The starting design is a 70-residue minibinder against RNA polymerase sigma24 factor from Actinomycetes. Every structure and binding outcome here is a prediction from modeled complexes, not a measurement.

Target: MGRRDDAFTAYYQARAASMRRTAYLLCGDWHTAEDLVQTAYTKLYLAWHRVSAHDRLDQYVRRIVVRSFLDEKRRGSRREYPTDAVPDVAIDASAPEERMVLAAALGRVASRQRAVLVLRFWEDLSVAETAELLGITEGTVKSHTARGLETLRRALPERYSIGAGDPA

Starting binder: MKKKKDDDDDDDEEKALREILAYAMRRFRFPDGITFSDEDIKKMSYDDLTKLLVALLANLLEFQEELIFQ

Backbone model:
Amino acid sequence: MGRRDDAFTAYYQARAASMRRTAYLLCGDWHTAEDLVQTAYTKLYLAWHRVSAHDRLDQYVRRIVVRSFLDEKRRGSRREYPTDAVPDVAIDASAPEERMVLAAALGRVASRQRAVLVLRFWEDLSVAETAELLGITEGTVKSHTARGLETLRRALPERYSIGAGDPA
Amino acid sequence: MKKKKDDDDDDDEEKALREILAYAMRRFRFPDGITFSDEDIKKMSYDDLTKLLVALLANLLEFQEELIFQ
Repeated sequence: MGRRDDAFTAYYQARAASMRRTAYLLCGDWHTAEDLVQTAYTKLYLAWHRVSAHDRLDQYVRRIVVRSFLDEKRRGSRREYPTDAVPDVAIDASAPEERMVLAAALGRVASRQRAVLVLRFWEDLSVAETAELLGITEGTVKSHTARGLETLRRALPERYSIGAGDPA
Repeated sequence: MKKKKDDDDDDDEEKALREILAYAMRRFRFPDGITFSDEDIKKMSYDDLTKLLVALLANLLEFQEELIFQ
């Protein structure tokens, strides 16, 4: 009992912030990201003996976070990132940050494609590893990657100059 | 686009990634002042482009975390 609690707490303290970042890139909202991480670590705690014996803690937590995110999107309305929500930028925003443009563009990527992008690029998983985690084919991973990147590119504001003379 | 899918898919991914990063680098500056021109982006390998994308995402996350802590 105490040994599991100590080891779990150490792992949580070492890794929770990183997994929270992954969850944020998936869902675009810190409250939802915290809920996903909390759910994943609760499940890890209950499975600690089994999972820790195989040295697959990060893989287990990552799978839970990503699958829980996708399950929520399937059950609820197919809402993207909070596109209708006004960002809480009252403290910092005299004008939109360029980082918010990137975050909004990522939110226009469909949830399954966004999960593939986050796993492939942010988590640095191979096509094969991503396919195994999601339970899909490698071909589907490649297709989601290509479509996700194209959507991301098109969602970025186009450059337009009317006498502005914007240097490169 | 009836070329070999594997090669064409990789080329399409690299092209899209390069365009995203060229757009982003004209507007973003990393905290230590490092910048990348369109010419720098053009010369980057696929692996370098993916690392740059991760650096941009990390910067976005640090900014968001600062807003939450402050």

The binder sits on the target mainly through two helices. Helix 1 lies along the target's Thr145 to Pro157 stretch, and the following loop rests Phe28 on target Glu98 and Arg99. Helix 3 runs from the target's Phe121 and Trp122 past Arg99 to a patch formed by Arg21, Tyr24, Leu25 and Trp30. Substitutions are always in the binder, and each mutant is built on and compared with the current lead, initially this design.

## Mutant 1: E19N/T50N

With E19N/T50N, predicted affinity is much lower. In the lead, Glu19 forms a salt bridge with target Arg153 and Thr50 packs against target Phe121. Asn has less reach than Glu and is a poor helix former, which may matter. The mutant yields no reliable complex, so neither substitution can be singled out.

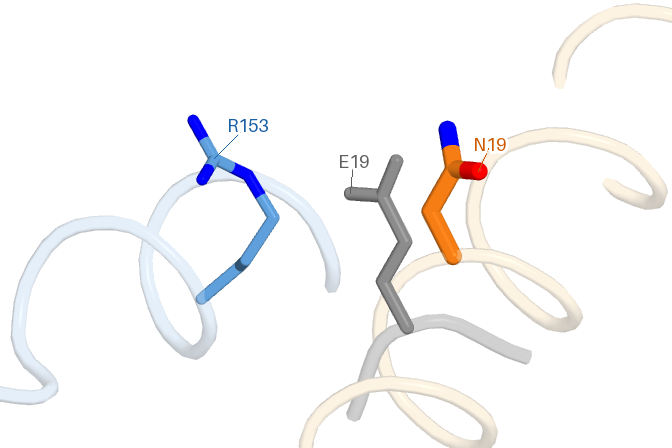
E19N beside target Arg153, with the old side chain gray, the new one orange and target residues blue. Dashes in these pictures mark polar contacts in a single prediction; a bond that most other predictions lack is treated as absent in the text.

## Mutant 2: N59E/F63W

N59E/F63W leaves predicted affinity about the same. Asn59 hydrogen-bonds to target Arg99, whereas Glu59 only grazes it despite the complementary charge. Trp63 keeps the packing of Phe63 on Arg99 and adds target Met100. A small loss and gain may cancel, and the lead stays.

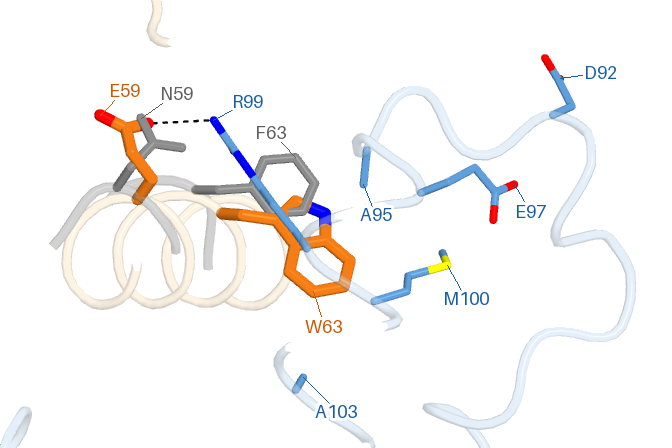
N59E and F63W near target Glu97, Arg99 and Met100.

## Mutant 3: E62L/F63E

E62L/F63E underperforms badly in silico, and its placement is uncertain. Glu62 hardly reaches target Arg21, while Phe63 packs against target Arg99. Losing that ring, and putting an acid near target Glu97, is the likelier problem, though Leu62 could contribute.

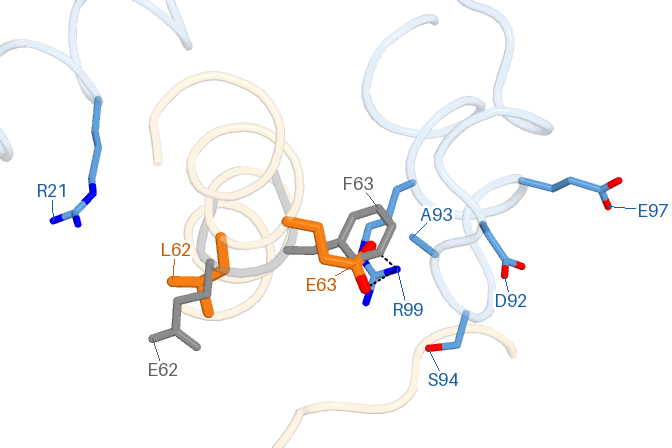
E62L and F63E with target Arg21, Glu97 and Arg99.

## Mutant 4: F28Y/L61D

F28Y/L61D is predicted to impair binding severely, leaving no dependable model of the complex. Phe28 rests on target Glu98 and Arg99, and Leu61 nestles among target Arg21, Tyr24, Leu25, Trp30 and Trp122. Burying a short, charged Asp in that largely hydrophobic patch should be costly, although Tyr28 may add to the loss.

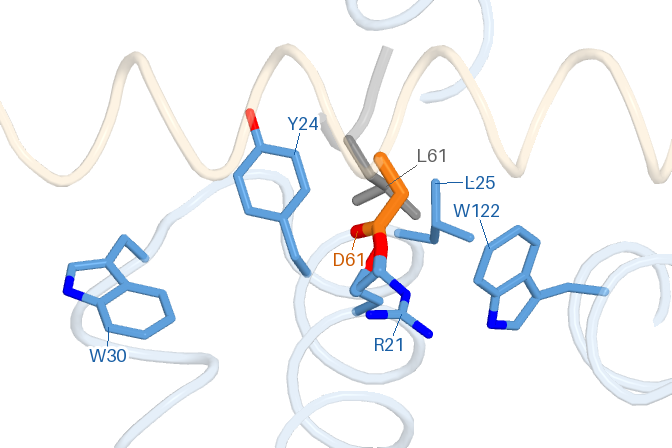
L61D among target Arg21, Tyr24, Leu25, Trp30 and Trp122.

## Mutant 5: V54L/L60V

For V54L/L60V, predicted affinity is far lower. Val54 lies against target Trp122, and Leu60 against target Arg99 and Ala103. Val is shorter than Leu and branches close to the backbone, so it may fill the space at 60 poorly. With no trustworthy pose and two substitutions, that remains a guess.

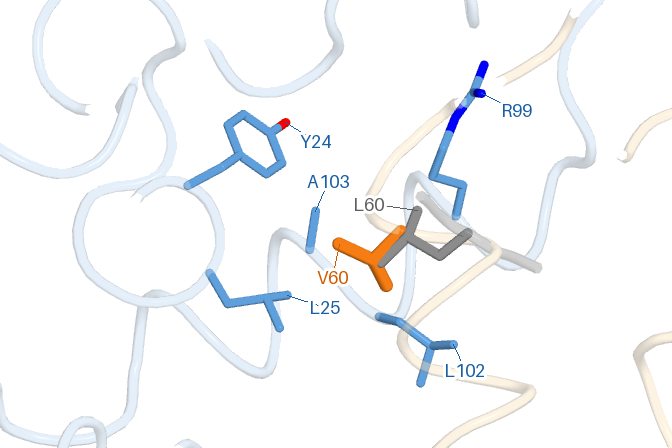
L60V near target Arg99, Leu102 and Ala103.

## Mutant 6: I20Y/A58M

I20Y/A58M strongly underperforms the lead in silico, with no settled binding mode. Ile20 fits against target Leu149, Leu152 and Arg153, and Ala58 against target Trp122. Both replacements are considerably larger, so crowding at either site is plausible.

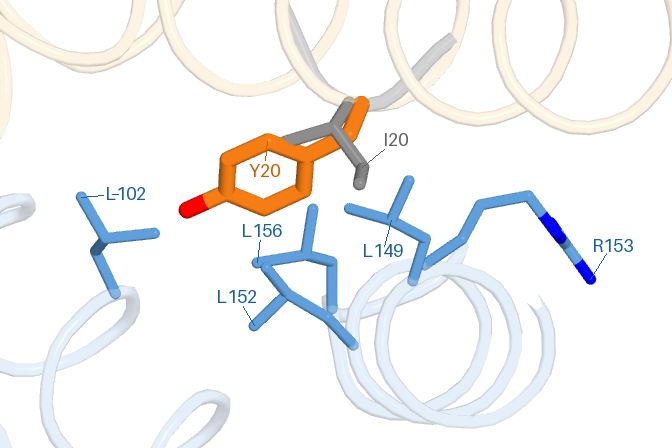
I20Y laid onto the earlier design's pose, near target Leu149, Leu152 and Arg153.

## Mutant 7: F28Y/F63M

F28Y/F63M is predicted to impair binding. Tyr28 keeps target Arg99 but loses the contact Phe28 makes with Glu98. Met63 still touches Arg99, now without a flat ring, and binder Asn59 loses its hydrogen bond to that arginine. This decline is milder than that of F28Y/L61D, which points to Asp61 as the main trouble there.

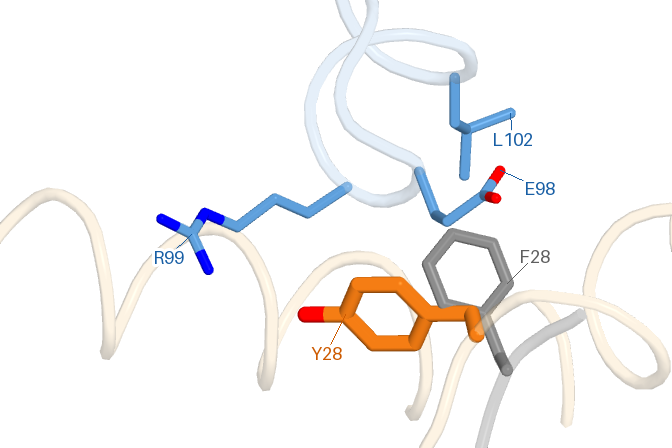
F28Y beside target Glu98, Arg99 and Leu102.

## Mutant 8: F28D

F28D alone makes predicted affinity much lower, and the complex cannot be modeled with confidence. Phe28 packs against target Glu98 and Arg99, charged residues whose carbon stems still offer nonpolar surface. Asp probably forfeits that packing and may be repelled by Glu98.

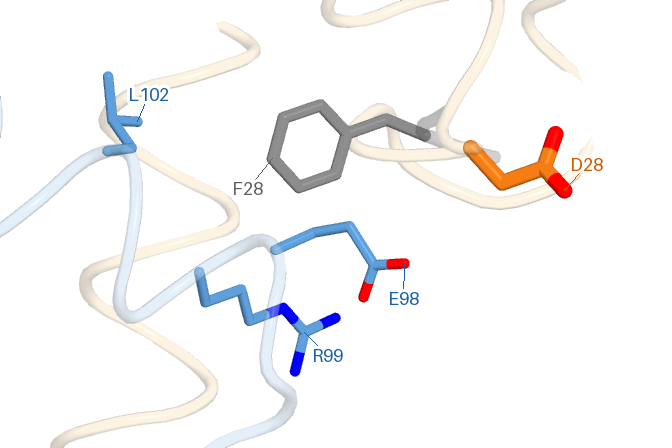
F28D with target Glu98, Arg99 and Leu102.

## Mutant 9: L57Y

L57Y is predicted to impair binding sharply. Leu57 packs against target Leu25 and Trp122. No convincing pose emerges for the mutant, but a long, rigid ring with a polar tip probably cannot fit this hydrophobic space.

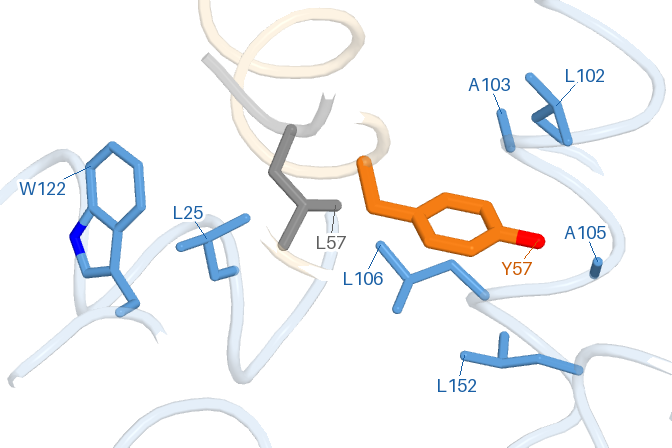
L57Y among target Leu25, Leu102, Leu106 and Trp122.

## Mutant 10: L61M/I68V

Predicted affinity for L61M/I68V is lower. Met61 touches the same target residues as Leu61, and Val68 stays on target Trp30. Elsewhere, binder Gln64 loses target Tyr24, while binder Tyr23 and Leu56 gain target Val101 and Leu102, respectively. These mixed shifts do not clearly explain the decline.

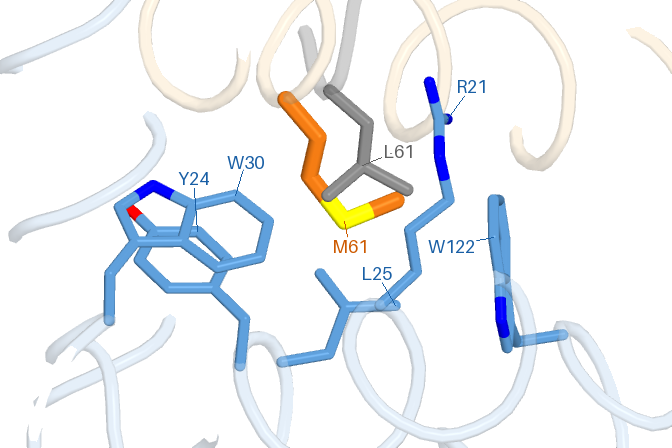
L61M surrounded by target Arg21, Tyr24, Leu25, Trp30 and Trp122.

## Mutant 11: Y23W

Y23W is predicted to improve binding and becomes the current lead. Tyr23, in helix 1, packs against target Leu156 and Pro157. Trp keeps both, extends to Val101 and hydrogen-bonds to the Pro157 backbone. The larger ring seems to cover more hydrophobic surface while placing its NH within reach of a backbone carbonyl.

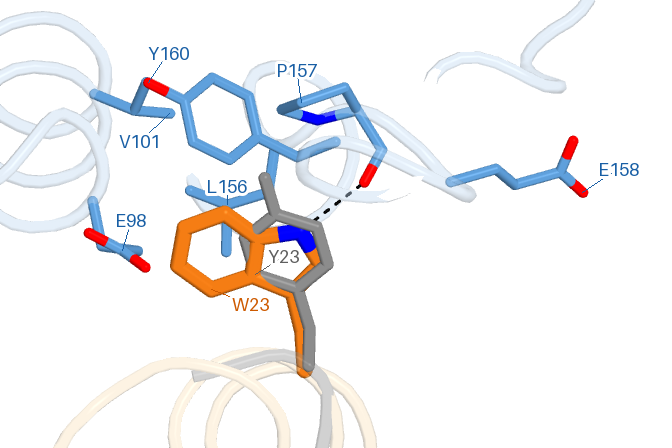
Y23W near target Val101, Leu156 and Pro157.

## Mutant 12: E13D/V54K

E13D/V54K outperforms the lead in silico, and both substitutions carry forward. Asp13 gives up the salt bridge Glu13 makes with target Arg120 and trades target Thr145 for Ala146, keeping Leu149.

Lys54 packs on target Trp122 as Val did, but also hydrogen-bonds to its backbone and forms a salt bridge with target Asp124. A long carbon stem ending in a positive charge suits an aromatic residue next to an acid. That makes Lys54 the likelier source of the gain, though it is not tested alone.

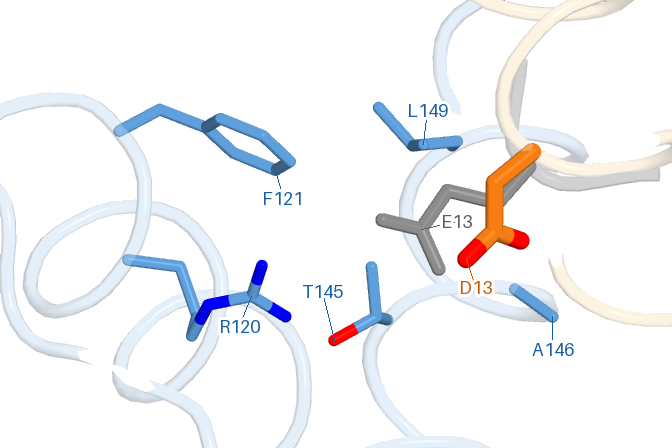
E13D near target Arg120, Thr145, Ala146 and Leu149.

## Mutant 13: K54P/L57M

With K54P/L57M, predicted affinity is far lower. Pro54 still touches target Trp122 but loses the backbone hydrogen bond and the Asp124 salt bridge. Met57 adds target Leu25 and Leu117 to its Trp122 contact. Farther along, binder Phe63 loses target Met100 and binder Ile68 loses target Trp30, as might happen if proline distorts helix 3.

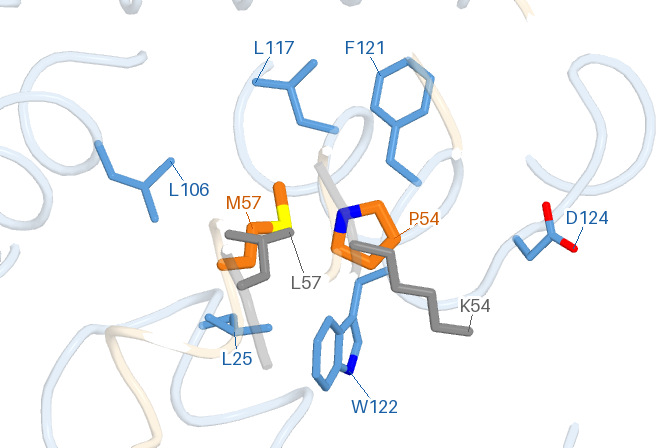
K54P and L57M with target Leu25, Leu117, Trp122 and Asp124.

## Mutant 14: F28I/A58G

F28I/A58G gives higher predicted affinity and is the new lead. Ile28 packs on target Glu98 and Arg99 just as Phe did, so a ring appears unnecessary there. Gly58 all but loses the contact Ala makes with target Trp122. Smaller residues might let the binder settle more comfortably, but the contacts do not explain the gain or say which substitution supplies it.

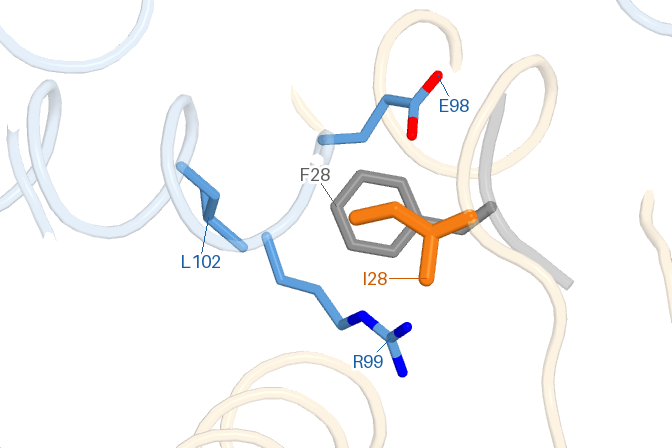
F28I next to target Glu98, Arg99 and Leu102.

## Mutant 15: K2H/D6K

K2H/D6K performs about as well as the lead in silico and is not kept. Position 2 has no lasting target contact as Lys or His. Asp6, salt-bridged to target Lys142 in the starting design, only brushes it in the lead, and Lys6 has no stable partner. Binder Leu61 picks up target Trp30 without evident benefit.

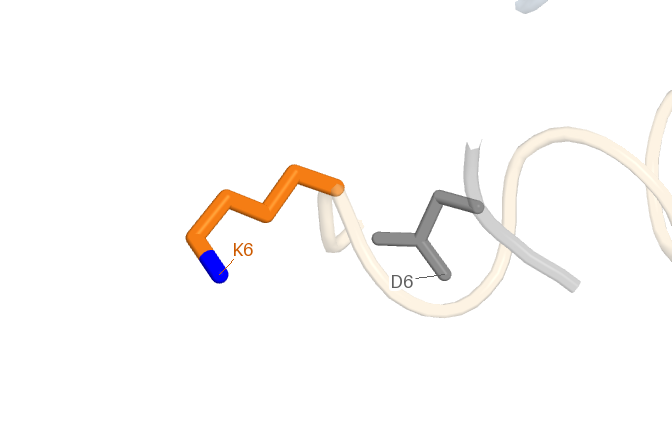
D6K with the old binder laid onto the new pose and no target residue close enough to draw.

## Mutant 16: K3D/L61F

K3D/L61F underperforms in silico. Position 3 stays clear of the target, while Phe61 keeps the contacts of Leu61 and adds target Trp30. Binder Arg29 and Asn59 gain backbone hydrogen bonds to target Arg99. However, binder Ile20 loses target Leu149, Phe63 loses Arg99, and Trp23 loses its hydrogen bond to Pro157. The bulkier ring may shift the whole binder.

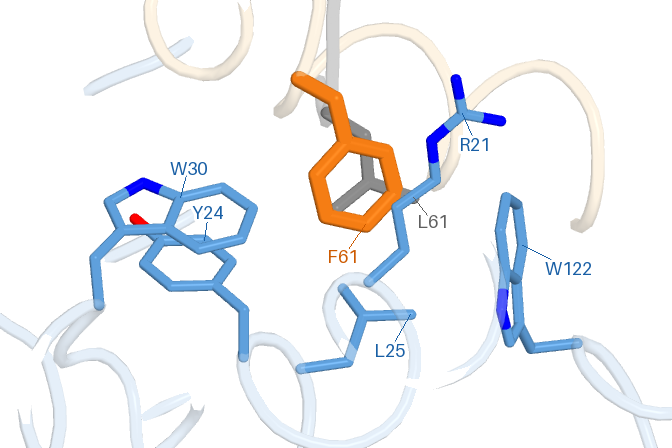
L61F amid target Arg21, Tyr24, Leu25, Trp30 and Trp122.

## Mutant 17: T50S/F63Y

Predicted affinity is essentially unchanged by T50S/F63Y, so the lead stands. Ser50 packs on target Phe121 as Thr does, and binder Leu17 now touches it too. Tyr63 matches the contacts of Phe63 with target Glu97, Arg99 and Met100. Together with the Trp63 mutant, this suggests that any of the three rings will serve.

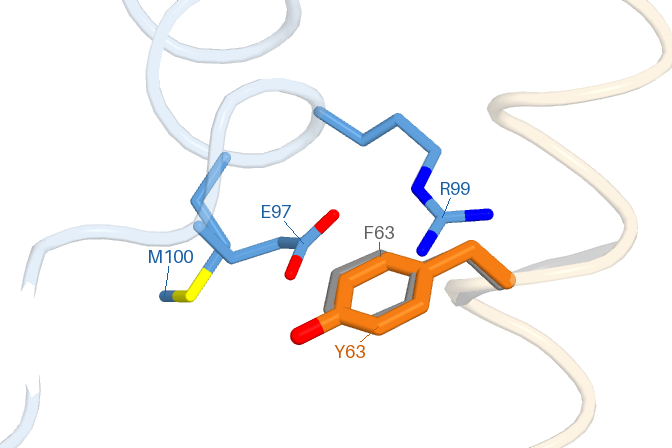
F63Y against target Glu97, Arg99 and Met100.

## Mutant 18: D8E

D8E makes no appreciable difference to predicted binding and is not retained. Neither acid holds a contact with the target from this spot early in helix 1, so an extra methylene has little to act on.

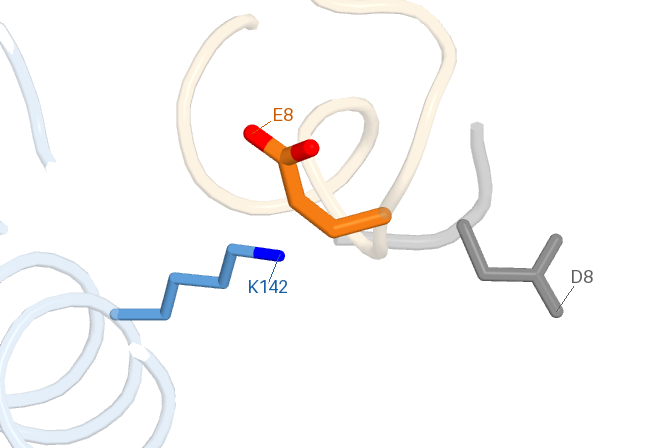
D8E near target Lys142, with the old binder laid onto the new pose.

## Mutant 19: D13E/E19Q

D13E/E19Q is on a par with the lead in silico and does not replace it. Glu13 adds target Thr145 and Ala146 to its Leu149 contact, while binder Leu17 loses Leu149. Gln19 still packs on target Arg153, with a hydrogen bond replacing the salt bridge, so the charge appears dispensable. That Glu can return at 13 without evident cost also supports Lys54 as the useful half of E13D/V54K.

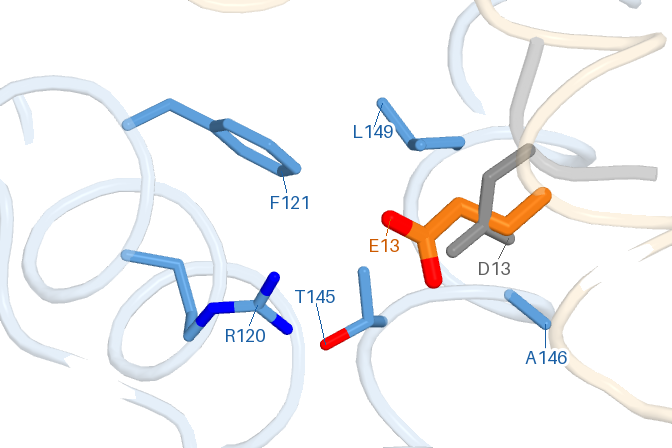
D13E beside target Thr145, Ala146 and Leu149.

## What this target wants

The best design overall is mutant 14, carrying E13D/Y23W/F28I/V54K/A58G. Its interface is modeled with confidence, and its predicted affinity is much higher than the starting design's.

Final binder: MKKKKDDDDDDDDEKALREILAWAMRRIRFPDGITFSDEDIKKMSYDDLTKLLKALLGNLLEFQEELIFQ

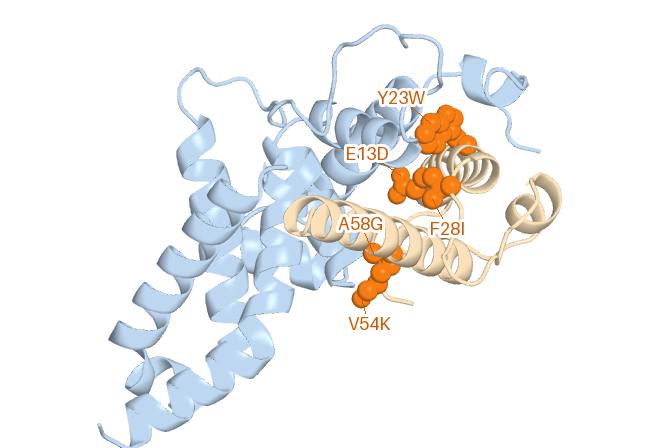
The final complex, with the target pale blue, the binder pale orange and side chains that differ from the start as orange spheres.

On helix 1 and the following loop, the predictions favor Trp23 against target Val101, Leu156 and Pro157, and a nonpolar residue such as Ile28 on the stems of target Glu98 and Arg99. The favored designs also keep Ile20 against target Leu149 and Leu152, and Glu or Gln at 19 to reach Arg153.

On helix 3, they favor Leu at 57, 60 and 61, spanning the target's Trp122, Ala103 and Tyr24, with an aromatic at 63 over Arg99. Lys54 suits the edge where target Trp122 meets Asp124, and the favored designs keep position 58 small. Most of these preferences come from paired substitutions and are correspondingly tentative. Positions 2, 6 and 8 seem to matter little.

The clearest things to avoid are Asp28 and Tyr57, each predicted to be very damaging alone. The paired mutants also argue against acids at 61 or 63, proline at 54, and extra bulk at 20, 58 or 61. Touching more target residues is not enough, since the mutants with Met57 and Phe61 both do so at those positions and still have lower predicted affinity.